# Fitting a minibinder to a cupredoxin-like domain

How does a small helical protein grip a surface where greasy side chains lie among charged ones? Burying valine, proline and tryptophan pays, but burying a charge without a partner costs. That is the problem at this site on an EfeO-type cupredoxin-like domain-containing protein from a Myxococcales bacterium.

Target: MRCLIFIFCLACTSPTPSPKDSNDNVQVEMPMALIQSSLGDAPVLEPGRLRVRRGQRVELRLKHAGATMHHHLHVLPPVDVKSRDPLQVLGALKPGESKTTMFQAPSQPGRYPIHCTSKDYTPGPCGVLWVE

Starting binder: MSVREAVREGVNAEVERVLENLDDERKRRGRLEDAANRTAIVLFVHDPEADDVEEIAGEAFVEVLRERADGRLSDDDVLRARDIFLERLRRLLR

Here is the predicted structure of the unmutated complex.
């Protein structure tokens, strides 16, 4: 029975708390933004202006309160940015669905259109992620 | 983008649904409010500089609605629709 070396060495050499430059740093991250919004068959979010802080973690819950339309939603760059590539896909919503998307808000302040594509509607902004 | 252009975009997105519900006051009001909601979003996204946003928005709304209605609405109906649209828009811009 020679577990003496094995057990005590492991126990004695357990790392004290993990190192952290983060411990030398301050600290606690900004609280997550918990946001709900809904839309019906018309592609218009209510509330339509979703206020967050730059770099904030966001939990966005979207609900479809309508009866017939399917919506596809994504976050675009501000209108003064040349690239129109989506920054965050929020997904497709069918009537009665709810979807939750978790993402980090952009680090640049600005007004980020939430773009909606829906059958029989002209594609366009249905809301705004307002980053401060 | 100007205030006028933003309002035309927002109203054009919903105007056909406003016209499809001419006989149902509750549905028509809902579509007018959807138009105002979308207009407010377009305005906020573009953030144009202007005085008299509400006045410009009312004029642009009337122009779009008259164009699309093509004589199917009386002047009184157009002005009542404008008032509903502006009432909602005003609250959204505050």
């Amino acid at each position: 029975m020679r577990c003496l070396i094995f057990i005590f060495c492991l126990a004695c050499t357990s790392p004290t708390p993990s190192p952290k430059d983060s411990n030398d740093n301050v600290q606690v991250e900004m609280p997550m933004a918990l946001i709900q919004s809904s839309l019906g068959d018309a592609p218009v979010l209510e509330p339509g202006r979703l206020r967050v802080r730059r770099g904030q973690r966001v939990e966005l819950r979207l609900k479809h309160a309508g009866a017939t339309m399917h919506h596809h939603l994504h976050v675009l760059p501000p209108v003064d940015v040349k690239s129109r590539d989506p920054l965050q896909v929020l997904g497709a919503l069918k009537p009665g669905e709810s979807k939750t998307t978790m993402f980090q808000a952009p680090s640049q302040p600005g007004r980020y259109p939430i773009h909606c594509t829906s059958k029989d509607y002209t594609p366009g902004p249905c809301g705004v992620l307002w980053v401060e | 983008m100007s205030v006028r252009e933003a309002v035309r975009e927002g109203v054009n997105a919903e105007v056909e649904r406003v016209l499809e519900n001419l006989d149902d006051e509750r549905k028509r009001r809902g579509r007018l409010e959807d138009a105002a909601n979308r207009t407010a979003i377009v305005l906020f996204v573009h953030d144009p500089e202007a005085d008299d946003v509400e006045e410009i928005a009312g004029e642009a709304f009337v122009e779009v609605l008259r164009e699309r209605a093509d004589g199917r609405l009386s002047d009184d109906d157009v002005l009542r629709a404008r008032d509903i649209f502006l009432e909602r828009l005003r609250r959204l811009l505050r």

All structures and binding effects here are computed from a model of the interface, and none is measured. Each mutant is built on the best design so far and compared with it, and its edits are dropped unless stated otherwise.

## 1. R17I + R38I

What happens when arginines in binder helices 1 and 2 become isoleucines?

Prediction: Affinity decreases sharply. R17 hydrogen-bonds to the target's Y121 and D120 backbone, while I17 holds nothing steadily. I38 keeps R38's packing against target V44 but loses target G124 and the hydrogen bond to the T122 backbone. Releasing this target loop may be the cost, though either edit could be responsible.

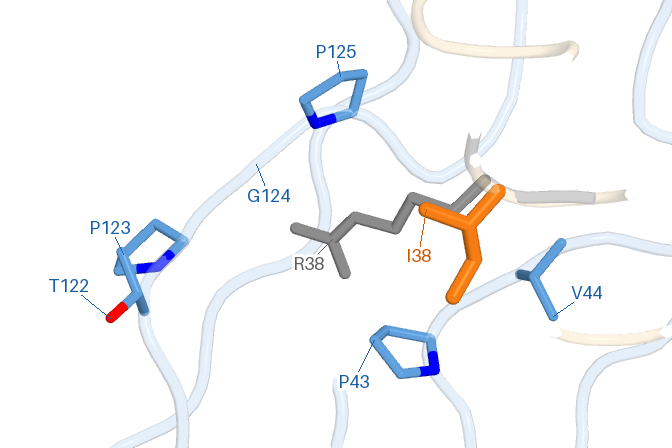
R38I near target V44, T122 and G124, with the old side chain gray, the new one orange and target residues blue. Each close-up shows one of several predicted models, with close polar atoms joined by dashes; some don't hold up in repeat predictions, and the text doesn't count them.

## 2. F44Y + V45E

Can helix 2 take an extra hydroxyl and an acid side by side?

Prediction: Binding is greatly reduced, and the model cannot place the binder reliably. Binder F44 normally rests against target R49, R111, V128 and W130, and V45 against target P113 and V128. A charge on that nonpolar surface is a plausible culprit, but the tyrosine may contribute.

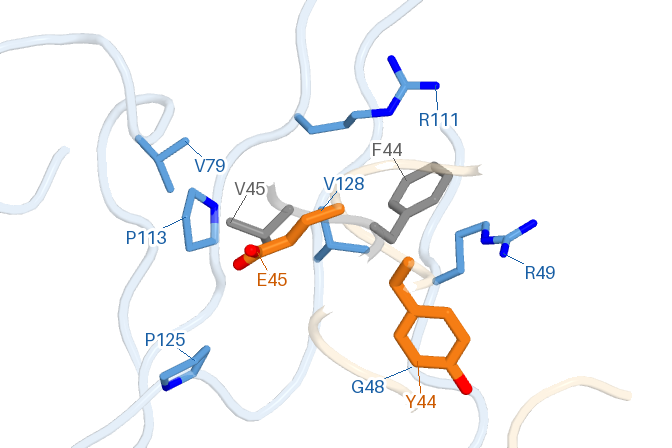
F44Y + V45E near target R49, R111, P113 and V128.

## 3. N37A + R38P

How does helix 2 fare with an alanine followed by a proline?

Prediction: The pair is very harmful. A37 gives up N37's hydrogen bond to target E46, and P38 keeps only target V44 as a partner. The binder shifts, and its R17 leaves target D120 and Y121. Proline lacks the amide hydrogen a helix relies on, so distortion may contribute.

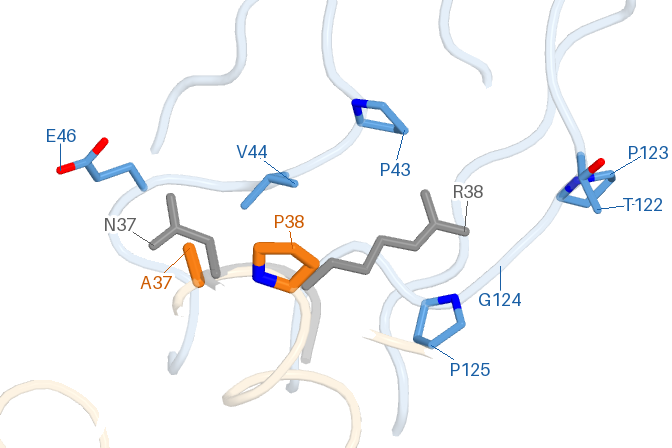
N37A + R38P near target V44, E46 and T122.

## 4. A13V + R38L

What about a larger side chain in helix 1 and a leucine in helix 2?

Prediction: This mutant is far inferior by the score. A13 brushes target Y121, whereas V13 finds no stable partner. L38 packs against target V44 but cannot bond to the T122 backbone, and the unedited binder R17 loses target D120 and Y121. Either edit could have loosened that loop contact.

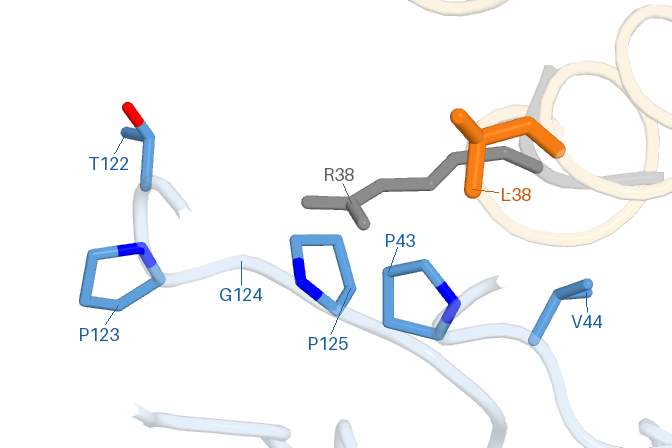
R38L near target V44, T122 and G124.

## 5. N37A + L92D

Suppose the alanine in helix 2 is paired with an aspartate in helix 4?

Prediction: Affinity increases, and this becomes the best design so far. A37 only grazes target V44 and loses the bond to E46, while D92 retains L92's backbone hydrogen bond to target R49. Binder R17 also loses its bond to target D120. The contacts do not explain the gain, though alanine's liking for helices or an acid near R49 might.

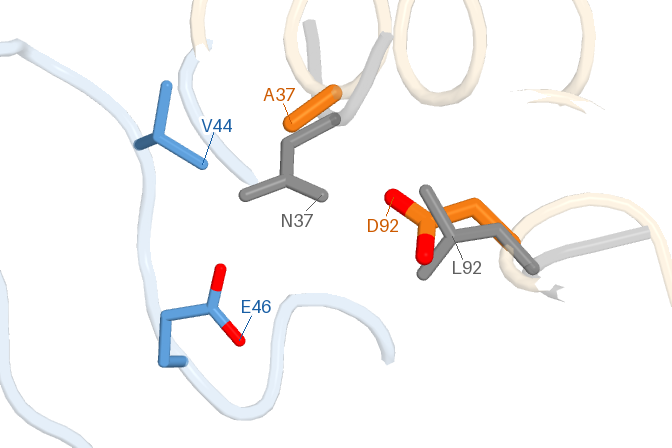
N37A + L92D near target V44 and E46.

## 6. E9V + A37T

Do branched side chains suit these positions in helices 1 and 2?

Prediction: Binding is reduced. V9 loses E9's faint contact with target P125, while T37 packs against target V44 more than alanine does. Extra contact is no guarantee: both new residues branch at the beta carbon, which may strain their helices.

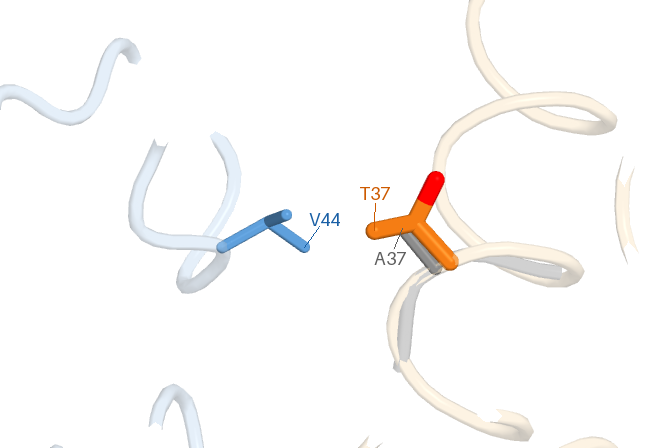
A37T beside target V44.

## 7. E9R + D92A

What if one binder acid is reversed in charge and another neutralized?

Prediction: The edits are harmless, with no gain to keep. R9 has no lasting target contact, and A92 still bonds to target R49 through its backbone. That bond needs no particular side chain, which suggests the aspartate is dispensable.

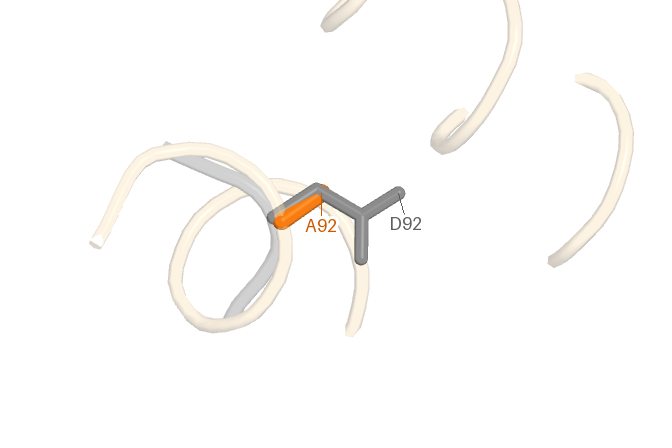
D92A, with no target residue close enough to draw.

## 8. R17F + R38E

Can an aromatic ring and an acid replace the arginines of helices 1 and 2?

Prediction: Affinity decreases. R17 is only loosely engaged in this background, and F17 merely skims target M69. E38 exchanges packing against target P43 and V44, and the T122 backbone bond, for glancing contacts. Glutamate probably covers this nonpolar patch poorly.

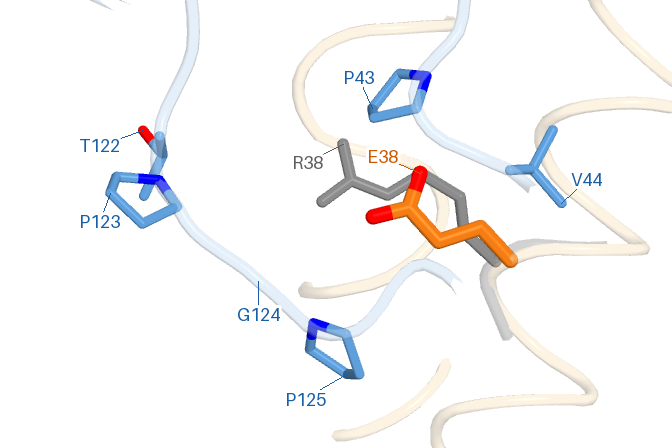
R38E near target P43, V44, T122 and P125.

## 9. F44D + L93E

What do new acids in helices 2 and 4 bring?

Prediction: The mutant is inferior by the score. Binder D44 forms salt bridges with target R49 and R111 but abandons the ring's packing, including against V128 and W130. E93, like L93, hardly reaches R49. Existing salt bridges also vanish, from binder D47 to target R111 and binder R88 to target E46, so the new pairs seem a poor trade.

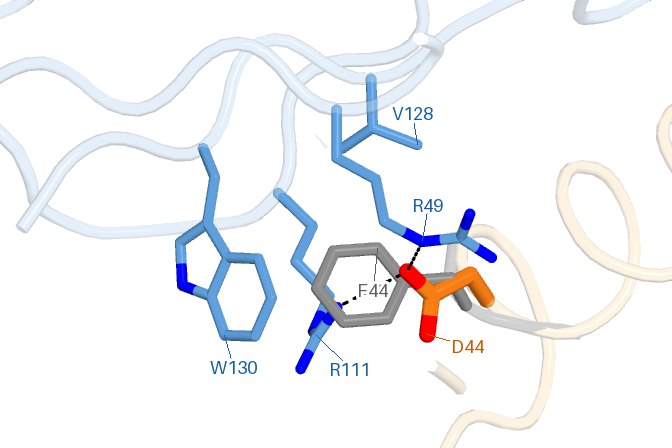
F44D near target R49, R111, V128 and W130.

## 10. F44Y + V45R

How does tyrosine fare with a positive neighbor in helix 2?

Prediction: Affinity falls steeply, and no dependable complex emerges. V45 lies against target V79 and P113 in the best design so far, a poor setting for a long, charged side chain. Both charges have now done badly here, but each came with tyrosine, so the causes remain entangled.

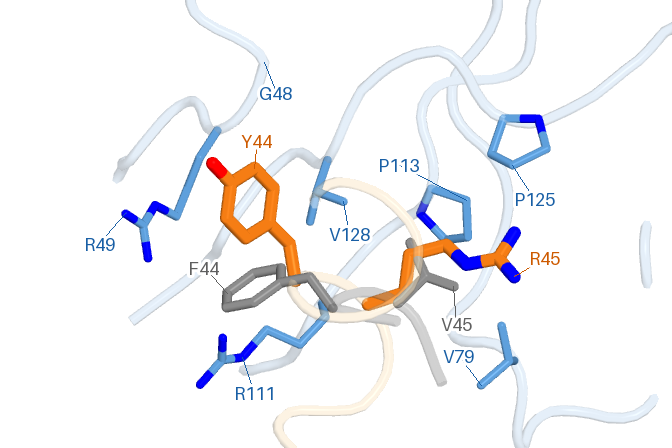
F44Y + V45R near target R49, V79, R111 and P113.

## 11. R38Y + F44E

What if helix 2 gains a ring at one position and swaps a ring for an acid at another?

Prediction: Binding is much reduced. Y38 packs against target V44 and P125 but loses the T122 bond. Binder E44 pairs with target R49 and still touches V128 and W130, where a carboxylate is presumably less welcome than a ring. The tyrosine's share is unknown.

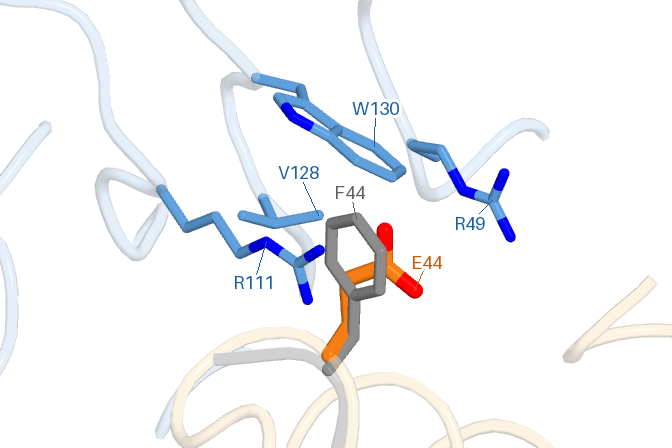
F44E near target R49, R111, V128 and W130.

## 12. R17E + R94L

Does it matter if arginines leave helix 1 and the binder's tail?

Prediction: Binding is essentially unchanged, and the edits are set aside. R17 only skims target D41, A42 and M69, and R94 only skims target R49. Neither replacement holds a contact, but there was apparently little to lose.

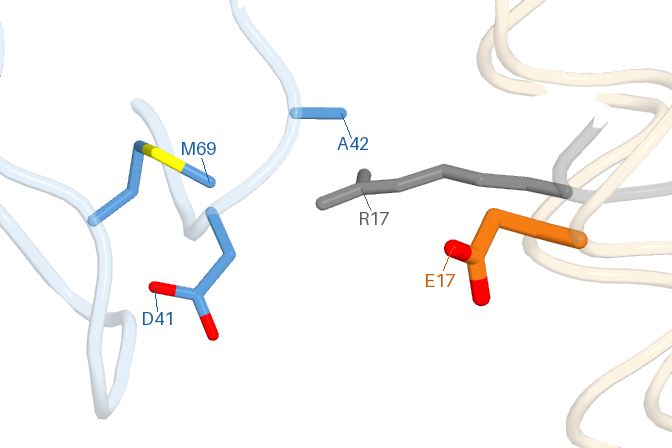
R17E near target D41, A42 and M69.

## 13. R38S + D92Y

What follows from shrinking a side chain in helix 2 and enlarging one in helix 4?

Prediction: The combination is severely harmful and leaves the binder's placement uncertain. Serine may be too small to cover target P43 and V44 as R38 does. Tyrosine might disturb the backbone bond to target R49, but neither idea can be checked without a reliable structure.

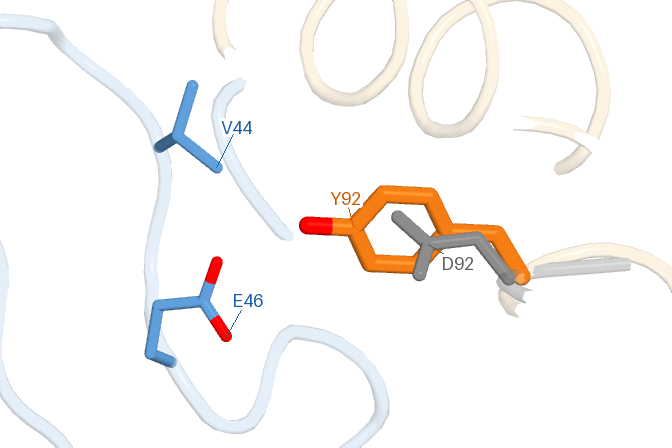
D92Y near target V44 and E46, with the mutant laid onto the earlier design's pose.

## 14. D34T + R38L

How does leucine at 38 fare with a threonine one helical turn away?

Prediction: Binding is improved, making this the best design so far. T34 lightly touches target A42 and V44, where D34 packed against A42. L38 keeps target V44 and gives up P43 and T122, while binder R17 regains its bond to the D120 backbone. Removing two charges may suit this nonpolar patch. R38L also appears in the much poorer mutant 4, so its value seems to depend on its surroundings.

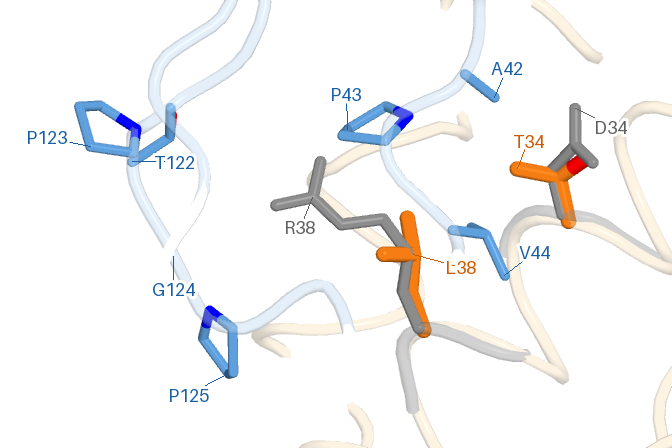
D34T + R38L near target A42, P43, V44 and T122.

## 15. L38I + F44M

Can other hydrophobic side chains serve in helix 2?

Prediction: Affinity holds about level, so the edits are not adopted. I38 packs against target V44 just as leucine does. Binder M44 keeps target R49, V128 and W130 and the backbone bond to R111, losing only the packing against R111. A large, flexible, nonpolar side chain can apparently stand in for the ring.

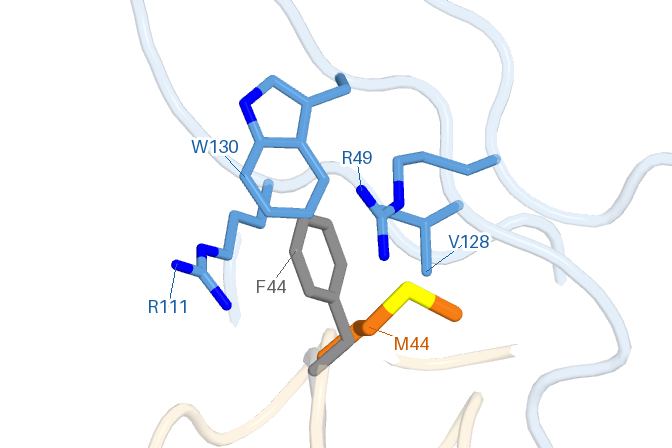
F44M near target R49, R111, V128 and W130.

## 16. R17Q + V45E

What about glutamine in helix 1 with glutamate in helix 2?

Prediction: The mutant is markedly inferior by the score. Q17 loses arginine's hold on target D120 and Y121, and binder E14 lets go of Y121 too. E45 lies against target P113 and V128, gaining no charged partner. Both the released loop and the poorly placed charge could matter.

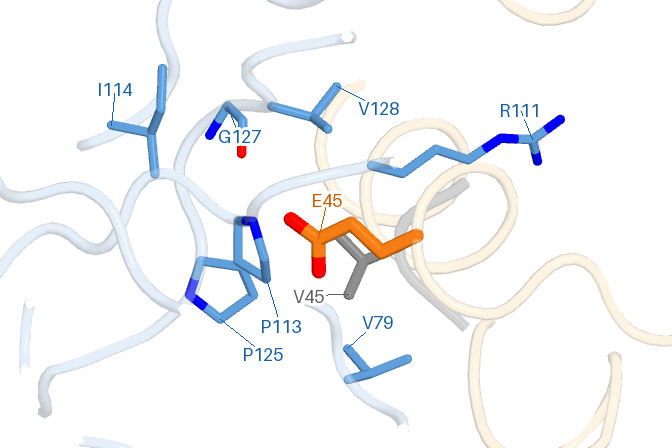
V45E near target V79, P113 and V128.

## 17. F44V + R88Q

Will a valine in helix 2 and a glutamine in helix 4 do?

Prediction: Affinity drops heavily. The binder's V44 touches the same target residues as the tolerated methionine, though it may fill the space less well. Q88 loses R88's salt bridge to target E46, the clearest change in contacts, but its effect is not isolated.

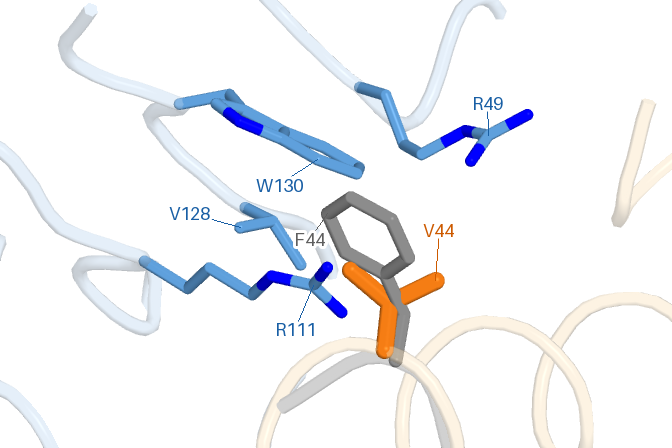
F44V near target R49, R111, V128 and W130.

## 18. A37V + I41D

What happens with a valine and an aspartate in the middle of helix 2?

Prediction: The edits are strongly harmful, and the model settles on no trustworthy arrangement. I41 normally covers target P125, C126 and G127, where aspartate would probably shed water without finding a countercharge. Valine at 37 may also crowd target V44 or strain the helix.

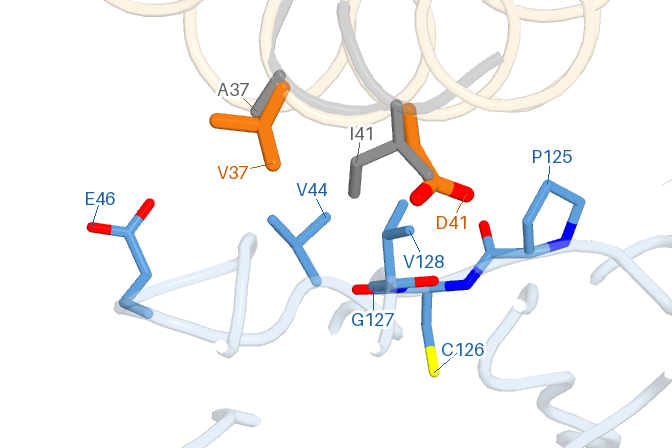
A37V + I41D near target V44, P125, C126 and G127, with the mutant laid onto the earlier design's pose.

## What this target wants

The best design overall is mutant 14, carrying D34T + N37A + R38L + L92D. Its modelled interface is confident, and its predicted binding is far better than the starting binder's.

Final binder: MSVREAVREGVNAEVERVLENLDDERKRRGRLETAAALTAIVLFVHDPEADDVEEIAGEAFVEVLRERADGRLSDDDVLRARDIFLERLRRDLR

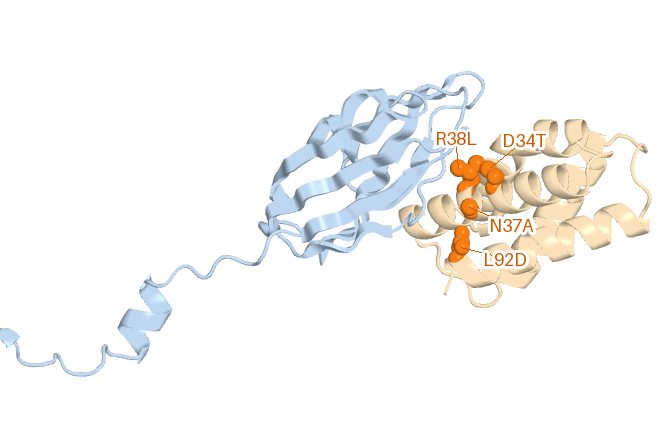
The final complex, with the target pale blue, the binder pale orange and side chains that differ from the start as orange spheres.

The predictions favor a largely nonpolar face on binder helix 2. I41 covers target P125 to G127, V45 meets target P113, and phenylalanine or methionine at 44 lies against target R49, V128 and W130. Beside target V44, they favor a small alanine at 37 and, in the final background with T34, leucine or isoleucine at 38.

Polar contacts frame that face in the favored design. Binder E14 and R17 hold target Y121, with R17 also reaching the D120 backbone. Binder D47 pairs with target R111, and binder R88 with target E46. Position 92 bonds to target R49 through its backbone and accepts alanine as well as aspartate.

The predictions argue against charges at binder positions 41, 44 and 45, even where a new salt bridge forms, and against proline at 38 or beta branching at 37. Because every edit comes paired with another, these are patterns across mutants, and no single substitution is established as the cause.